Client: The target is a DUF7053 domain-containing protein from Ophiocordyceps: MSTTSRCRVLTTTTALPPTATRSAAERLLHSHSSMIDLNPLVRSRQRLSSAPASAPAEERGADYEWYAITDRLCLCLRVTYTASFRDGEDGALATHTFAPLGLRVRGRWELVFLDGQERTLAVRETVVLQCSPLLVPFVRATLKRAHRTLVERFSERVLTMGGDVGFR

The starting minibinder is: RRRRLVLDIELEDDGDPASDADIEINIKMPADATEEDYREALREAIERFREKYGDEKARVLEENRGFLLDALLEQFRAAAA

The two are predicted to dock like this:
Amino acid sequence: MSTTSRCRVLTTTTALPPTATRSAAERLLHSHSSMIDLNPLVRSRQRLSSAPASAPAEERGADYEWYAITDRLCLCLRVTYTASFRDGEDGALATHTFAPLGLRVRGRWELVFLDGQERTLAVRETVVLQCSPLLVPFVRATLKRAHRTLVERFSERVLTMGGDVGFR
Amino acid sequence: RRRRLVLDIELEDDGDPASDADIEINIKMPADATEEDYREALREAIERFREKYGDEKARVLEENRGFLLDALLEQFRAAAA
């Protein structure tokens, strides 16, 4: 007897502007509400006072912040889901989304330096998508499209936050 | 009964220059597989992926091994009920 499972991993690494500082990028990643608001699909968010009933036991601890989030996917389609946010070591952010129809998305944001003559600071997102095979093409396309806008906004916001530091 | 571990990882390239990797993972494990069985299967599958697609692409999976393992175990528990 065997168990069959299927998931999809999407990874994207985006160079940040040369003047972006790691400190500013880390502060933005650890501002959970800001990260939610950078997503172009998000129409509203509400911080939850406690983990929802569906939350895994290990995600009910104080290290996790929970939000209820409503996205507008198209003119007549809105989806409400819950997601947990946990700050990691070295400026990382871990996310875990619980959406209808069994859709589960785990995300990890991290700051990396790209190899090269100047060691460029970059942000990397890795997503593990678990959903019905029928939904995969739609969810994958939606995530990729939203990600492009999100990272553009991330880069712009980091520059405004980095102005507080007098040097690199 | 000898446990048979099957974990296949396939790379899909959608031509998106912003995407480092777009990888499908398919897992077939015995119903009595343990967490250690999944850990070993993932290690072996990443090695086969490295042989097929090269070190650079495999590094993406390797750097996220724990994250991937957590996701696989979550799906396994949900399926096993």

Consultant: Every structure and every effect on binding here is computed, and none is measured.

Client: With the Ser19 to Val swap, does the binder become less sticky toward the target?

Consultant: No, it is predicted to become stickier. In a binder loop, Ser19 only grazes the target's Thr11, Thr12 and Lys144, whereas valine rests against the target's Leu10. That hydrophobic pairing may explain the gain, though contacts also shift elsewhere. Val19 is carried forward, and each step starts from the best design so far.

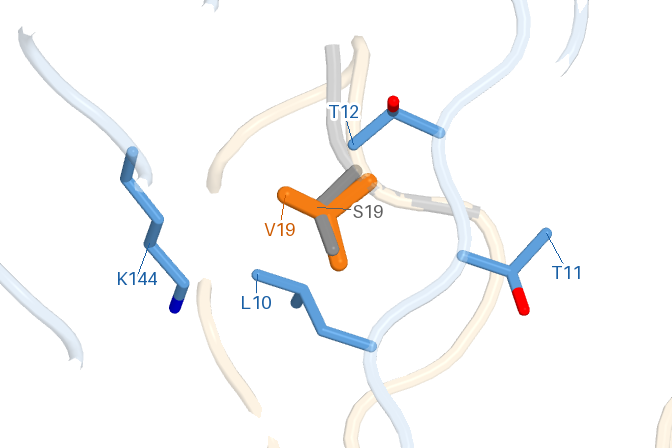
Ser19 to Val, with the old side chain gray, the new one orange, and target residues Leu10, Thr11, Thr12 and Lys144 blue. Only one of the repeated predictions is pictured each time, with dashes for its possible hydrogen bonds; the text counts only contacts that most of the models share.

Client: Which direction does binding move with Glu63 to Ile?

Consultant: Downward, in the prediction. Glu63, on the binder's second helix, forms a salt bridge with the target's Arg124. Isoleucine only brushes that arginine and the target's Glu110, so it probably gives up a charge pair for little in return. Glu63 stays.

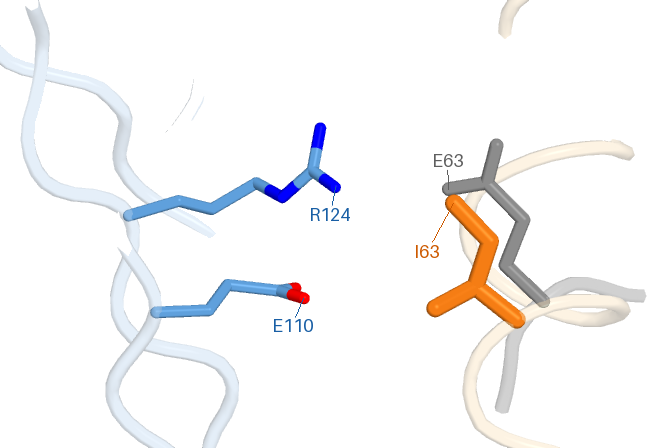
Glu63 to Ile, beside the target's Glu110 and Arg124.

Client: Should I prioritize Ala71 to Glu when choosing which binders to make?

Consultant: There is no particular reason to, as predicted binding is about unchanged. Ala71, also on the second helix, lies against the target's Gln130 and makes a backbone hydrogen bond to it. Glutamate instead meets the target's Val128 and forms a salt bridge with its Arg106. The new contacts seem merely to offset those lost, and Ala71 remains.

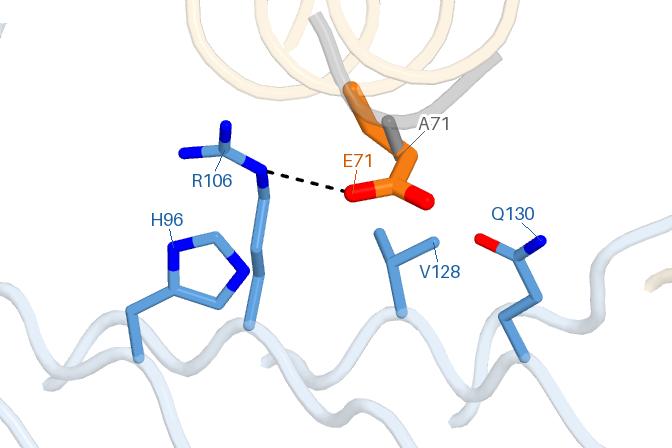
Ala71 to Glu, with the target's His96, Arg106, Val128 and Gln130.

Client: Does Leu68 to Ile render the binder less effective at binding the target?

Consultant: No, it is predicted to be more effective. From the second helix, Leu68 touches the target's Val128, while isoleucine reaches both Val128 and Val9. The two side chains are the same size, so branching nearer the backbone presumably suits this hydrophobic patch. Ile68 joins Val19 in the best design so far.

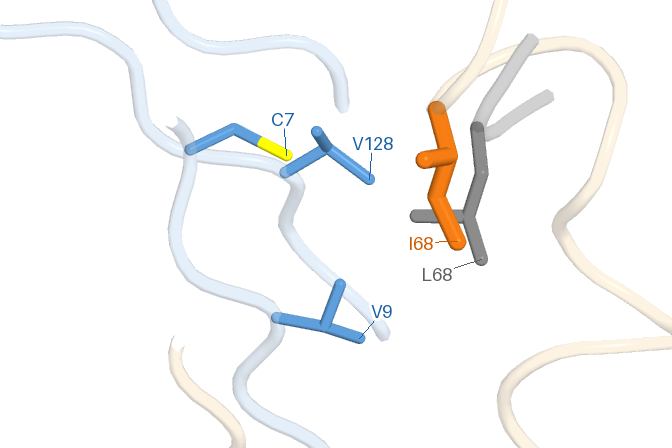
Leu68 to Ile, near the target's Cys7, Val9 and Val128.

Client: Would Ala21 to Asp disrupt binding to the target?

Consultant: No, modelled binding looks undisturbed. Ala21 belongs to the binder's second strand, which pairs with a target strand, and its backbone hydrogen bonds to that of the target's Thr11. Aspartate preserves this and adds side-chain contact with Thr11, while the binder's Asp16 loses its salt bridge to the target's Arg148. With no net benefit, Ala21 is kept.

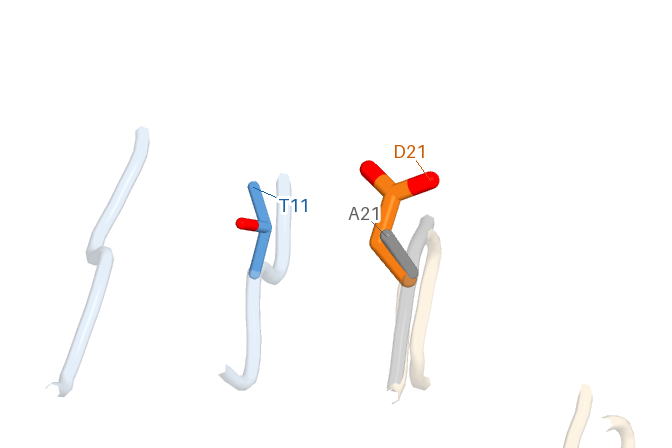
Ala21 to Asp, next to the target's Thr11.

Client: Does Ala71 to Lys make the binder less sticky?

Consultant: Yes, far less sticky, by the prediction. Alanine makes only light contact here in the current design. Lysine hydrogen bonds to the target's His96 and presses against its Val128 and Gln130, but brings a positive charge close to its Arg106. The binder's Glu74 also loses its salt bridge to that arginine. Since glutamate is tolerated here, charge is a likelier culprit than size. Ala71 stays.

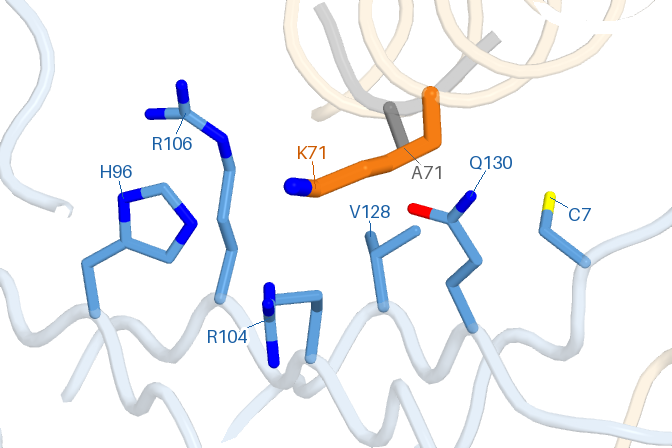
Ala71 to Lys, among the target's Cys7, His96, Arg104, Arg106, Val128 and Gln130.

Client: Which way does binding go with Leu61 to His?

Consultant: Sharply downward, as modelled. Leu61, on the second helix, just skims the target's Val9, and histidine finds no stable contact with the target. So small a loss does not explain so large a drop. The leucine may help seat the binder's own helix, but that is conjecture. Leu61 is retained.

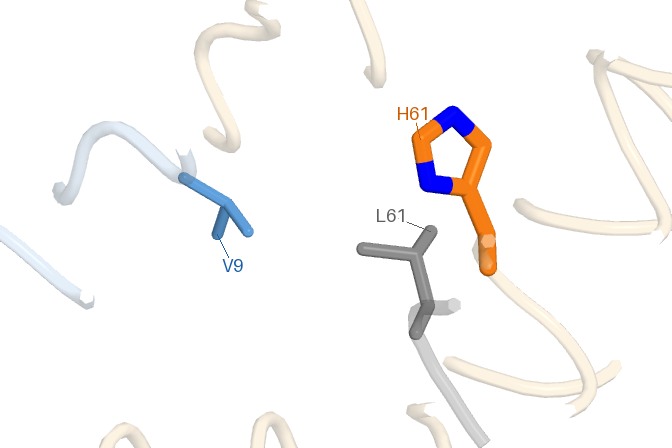
Leu61 to His, near the target's Val9.

Client: Is Asp22 to Gly a swap I should prioritize?

Consultant: No, deprioritize it, because predicted binding falls. From the pairing strand, Asp22 forms salt bridges with the target's Arg8, Arg140 and Lys144 and lies against its Leu10. Glycine is left with faint contact to the target's Val9 and Leu10. Leaving that positive cluster without its acidic partner is the likely cost, and glycine may also loosen the strand. Asp22 stays.

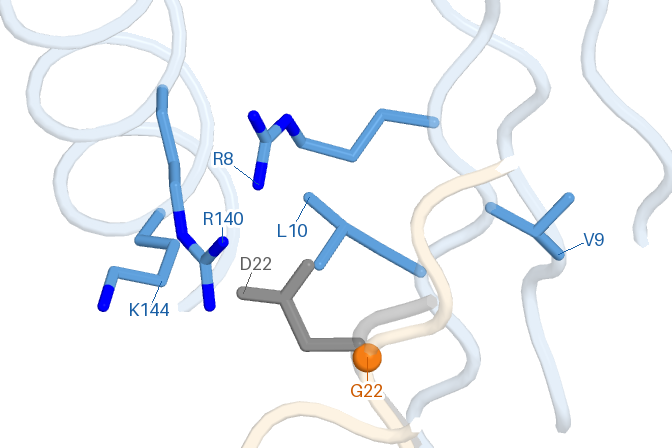
Asp22 to Gly, with the target's Arg8, Val9, Leu10, Arg140 and Lys144.

Client: Does Gln75 to Met leave the binder less effective?

Consultant: Yes, it is predicted to be much less effective. Late in the second helix, Gln75 fits against the target's Ser5 and Gln130 and hydrogen bonds to the backbone of its Arg6. Methionine touches the target's Cys7 and Gln130 but has no amide to make that bond. The neighboring binder residue Leu72 also loses its backbone hydrogen bond to Ser5. This spot appears to need a polar tip, and Gln75 is kept.

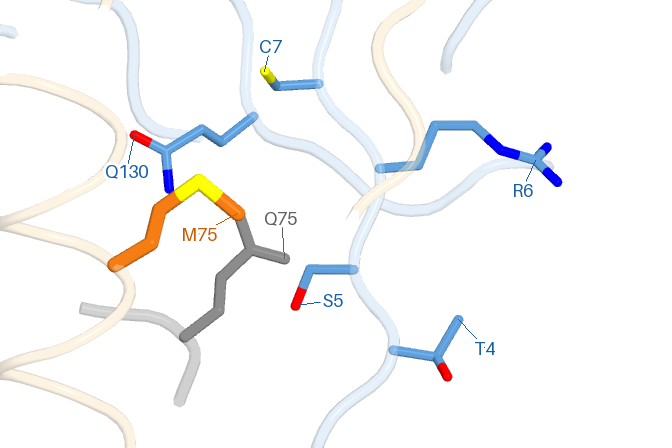
Gln75 to Met, with the target's Thr4, Ser5, Arg6, Cys7 and Gln130.

Client: Would Asn26 to Leu disrupt binding?

Consultant: No, predicted binding holds about steady. Asn26, on the pairing strand, hydrogen bonds to the target's Arg6, whereas leucine leans on the target's Thr4. Farther off, the binder's Asp14 loses a salt bridge to the target's Arg140. The position seems to accept either polar or hydrophobic contact, and Asn26 remains.

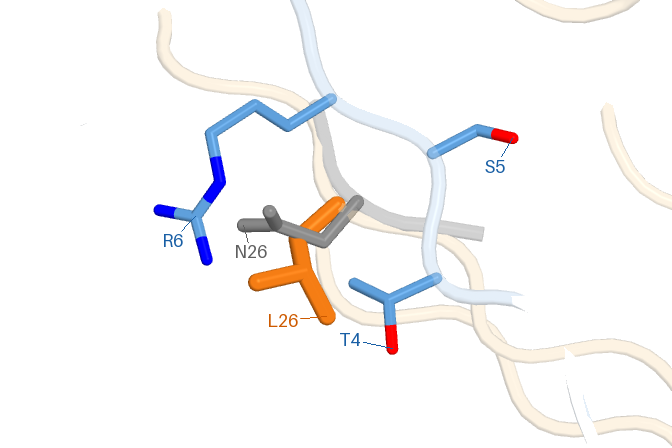
Asn26 to Leu, alongside the target's Thr4, Ser5 and Arg6.

Client: With Ile27 to Leu, is the binder less sticky?

Consultant: No, it is expected to be about equally sticky. Both residues pair backbone to backbone with the target's Ser5. That interaction does not use the side chain, which may be why a similar hydrophobic residue serves as well. The best design so far keeps Ile27.

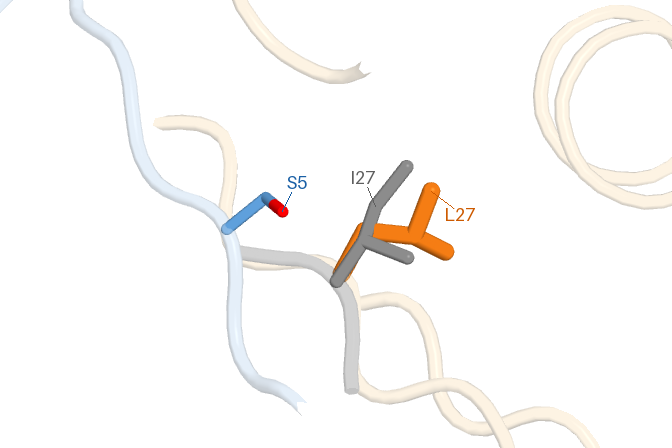
Ile27 to Leu, opposite the target's Ser5.

Client: Where does binding move with Tyr38 to Ser?

Consultant: Downward, according to the prediction. Tyr38 extends from the binder's first helix to graze the target's Thr3 and Ser5, and serine makes no lasting contact with the target. It may simply be too short to reach, though the original contact is slight enough to leave this uncertain. Tyr38 stays.

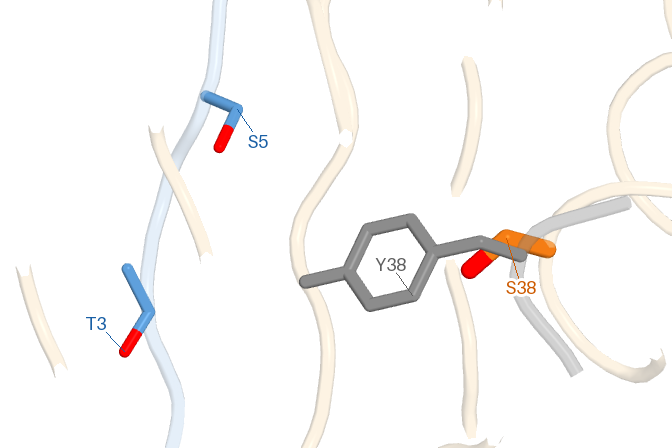
Tyr38 to Ser, near the target's Thr3 and Ser5.

Client: Should I prioritize Tyr38 to Glu?

Consultant: Not especially, since modelled binding is about the same. Glutamate replaces the tyrosine's light touch with a hydrogen bond to the target's Ser5. Taken with the serine result, this suggests that reach and a polar end matter more than an aromatic ring. Tyr38 is still the one carried forward.

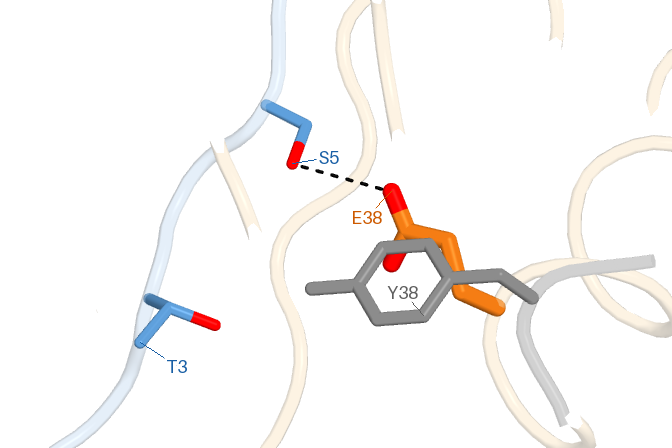
Tyr38 to Glu, with the target's Thr3 and Ser5.

Client: Does Glu12 to Gln make the binder less effective?

Consultant: No, the prediction has it more effective. In this design Glu12, in a binder loop, only brushes the target's Arg8, and glutamine does the same. Elsewhere a few contacts disappear, including the salt bridge from the binder's Asp22 to the target's Lys144, so the contacts do not account for the gain. Gln12 enters the best design so far.

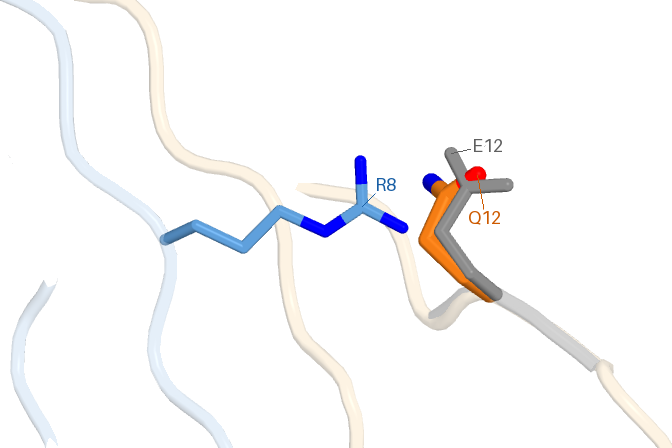
Glu12 to Gln, beside the target's Arg8.

Client: Would Asp22 to Tyr disrupt binding?

Consultant: Yes, predicted binding is severely disrupted. Asp22 now forms salt bridges with the target's Arg8 and Arg140. Tyrosine lies against both, keeps contact with the target's Leu10 and hydrogen bonds to Arg8, but carries no charge. With glycine also falling short, the negative charge looks like the important feature, and the ring's bulk may add to the cost. Asp22 is retained.

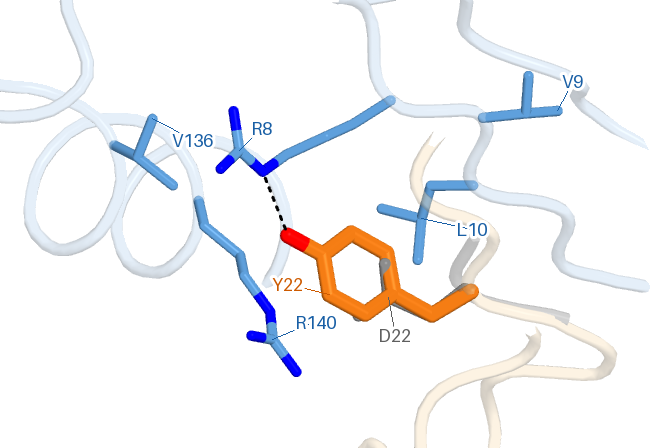
Asp22 to Tyr, among the target's Arg8, Val9, Leu10, Val136 and Arg140.

Client: If I swap Ile68 back to Leu, does the binder become less sticky?

Consultant: Yes, it is predicted to be less sticky. Isoleucine sits against the target's Val9, while leucine touches its Val128 instead, and the binder's Val19 loses contact with the target's Leu10. This agrees with the earlier step at this position and suggests that reaching Val9 is what counts. Ile68 stays.

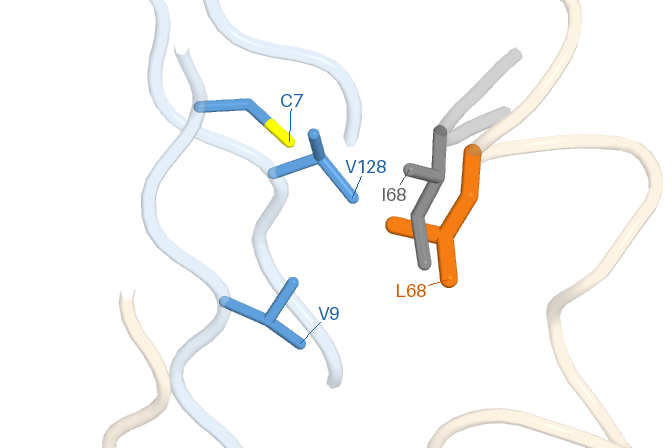
Ile68 to Leu, with the target's Cys7, Val9 and Val128.

Client: Which design comes out best overall?

Consultant: The one combining Ser19 to Val, Leu68 to Ile and Glu12 to Gln. It is predicted to bind far better than the start, and its modelled interface is confident.

Its sequence is: RRRRLVLDIELQDDGDPAVDADIEINIKMPADATEEDYREALREAIERFREKYGDEKARVLEENRGFILDALLEQFRAAAA

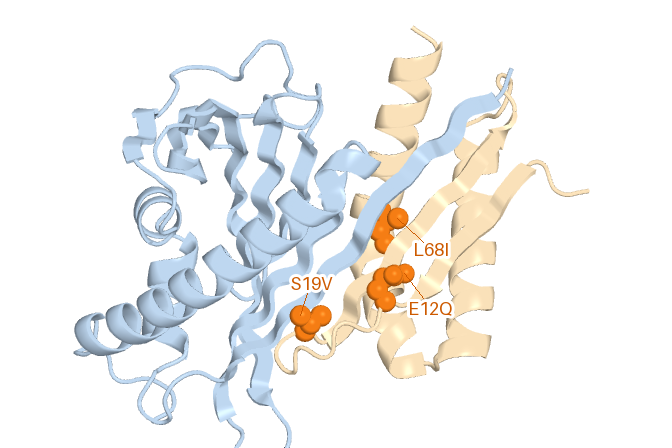
The whole final complex, with the target pale blue, the binder pale orange and the side chains that differ from the start as orange spheres.

Client: So what does this target want from a binder?

Consultant: The predictions favor a binder strand, around positions 20 to 29, that pairs backbone to backbone with the target from Thr3 to Thr11. The swaps tried at binder positions 21, 26 and 27 are tolerated, but position 22 calls for aspartate facing the target's Arg8 and Arg140. In the preceding loop, the binder's Asp14 and Asp16 meet the target's Arg140, Lys144 and Arg148. Valine is favored at 19, against the target's Leu10, and glutamine at 12, for unclear reasons.

On the binder's second helix, they favor Leu61 and Ile68 by the target's Val9, glutamate at 63, and Gln75 hydrogen bonding to the target's backbone. Position 71 accepts alanine or glutamate, and position 38 on the first helix seems to need a long side chain with a polar end.

They weigh most heavily against lysine at 71 beside the target's Arg106, tyrosine at 22, methionine at 75 and histidine at 61. Glycine at 22, serine at 38, isoleucine at 63 and leucine at 68 are also expected to weaken binding.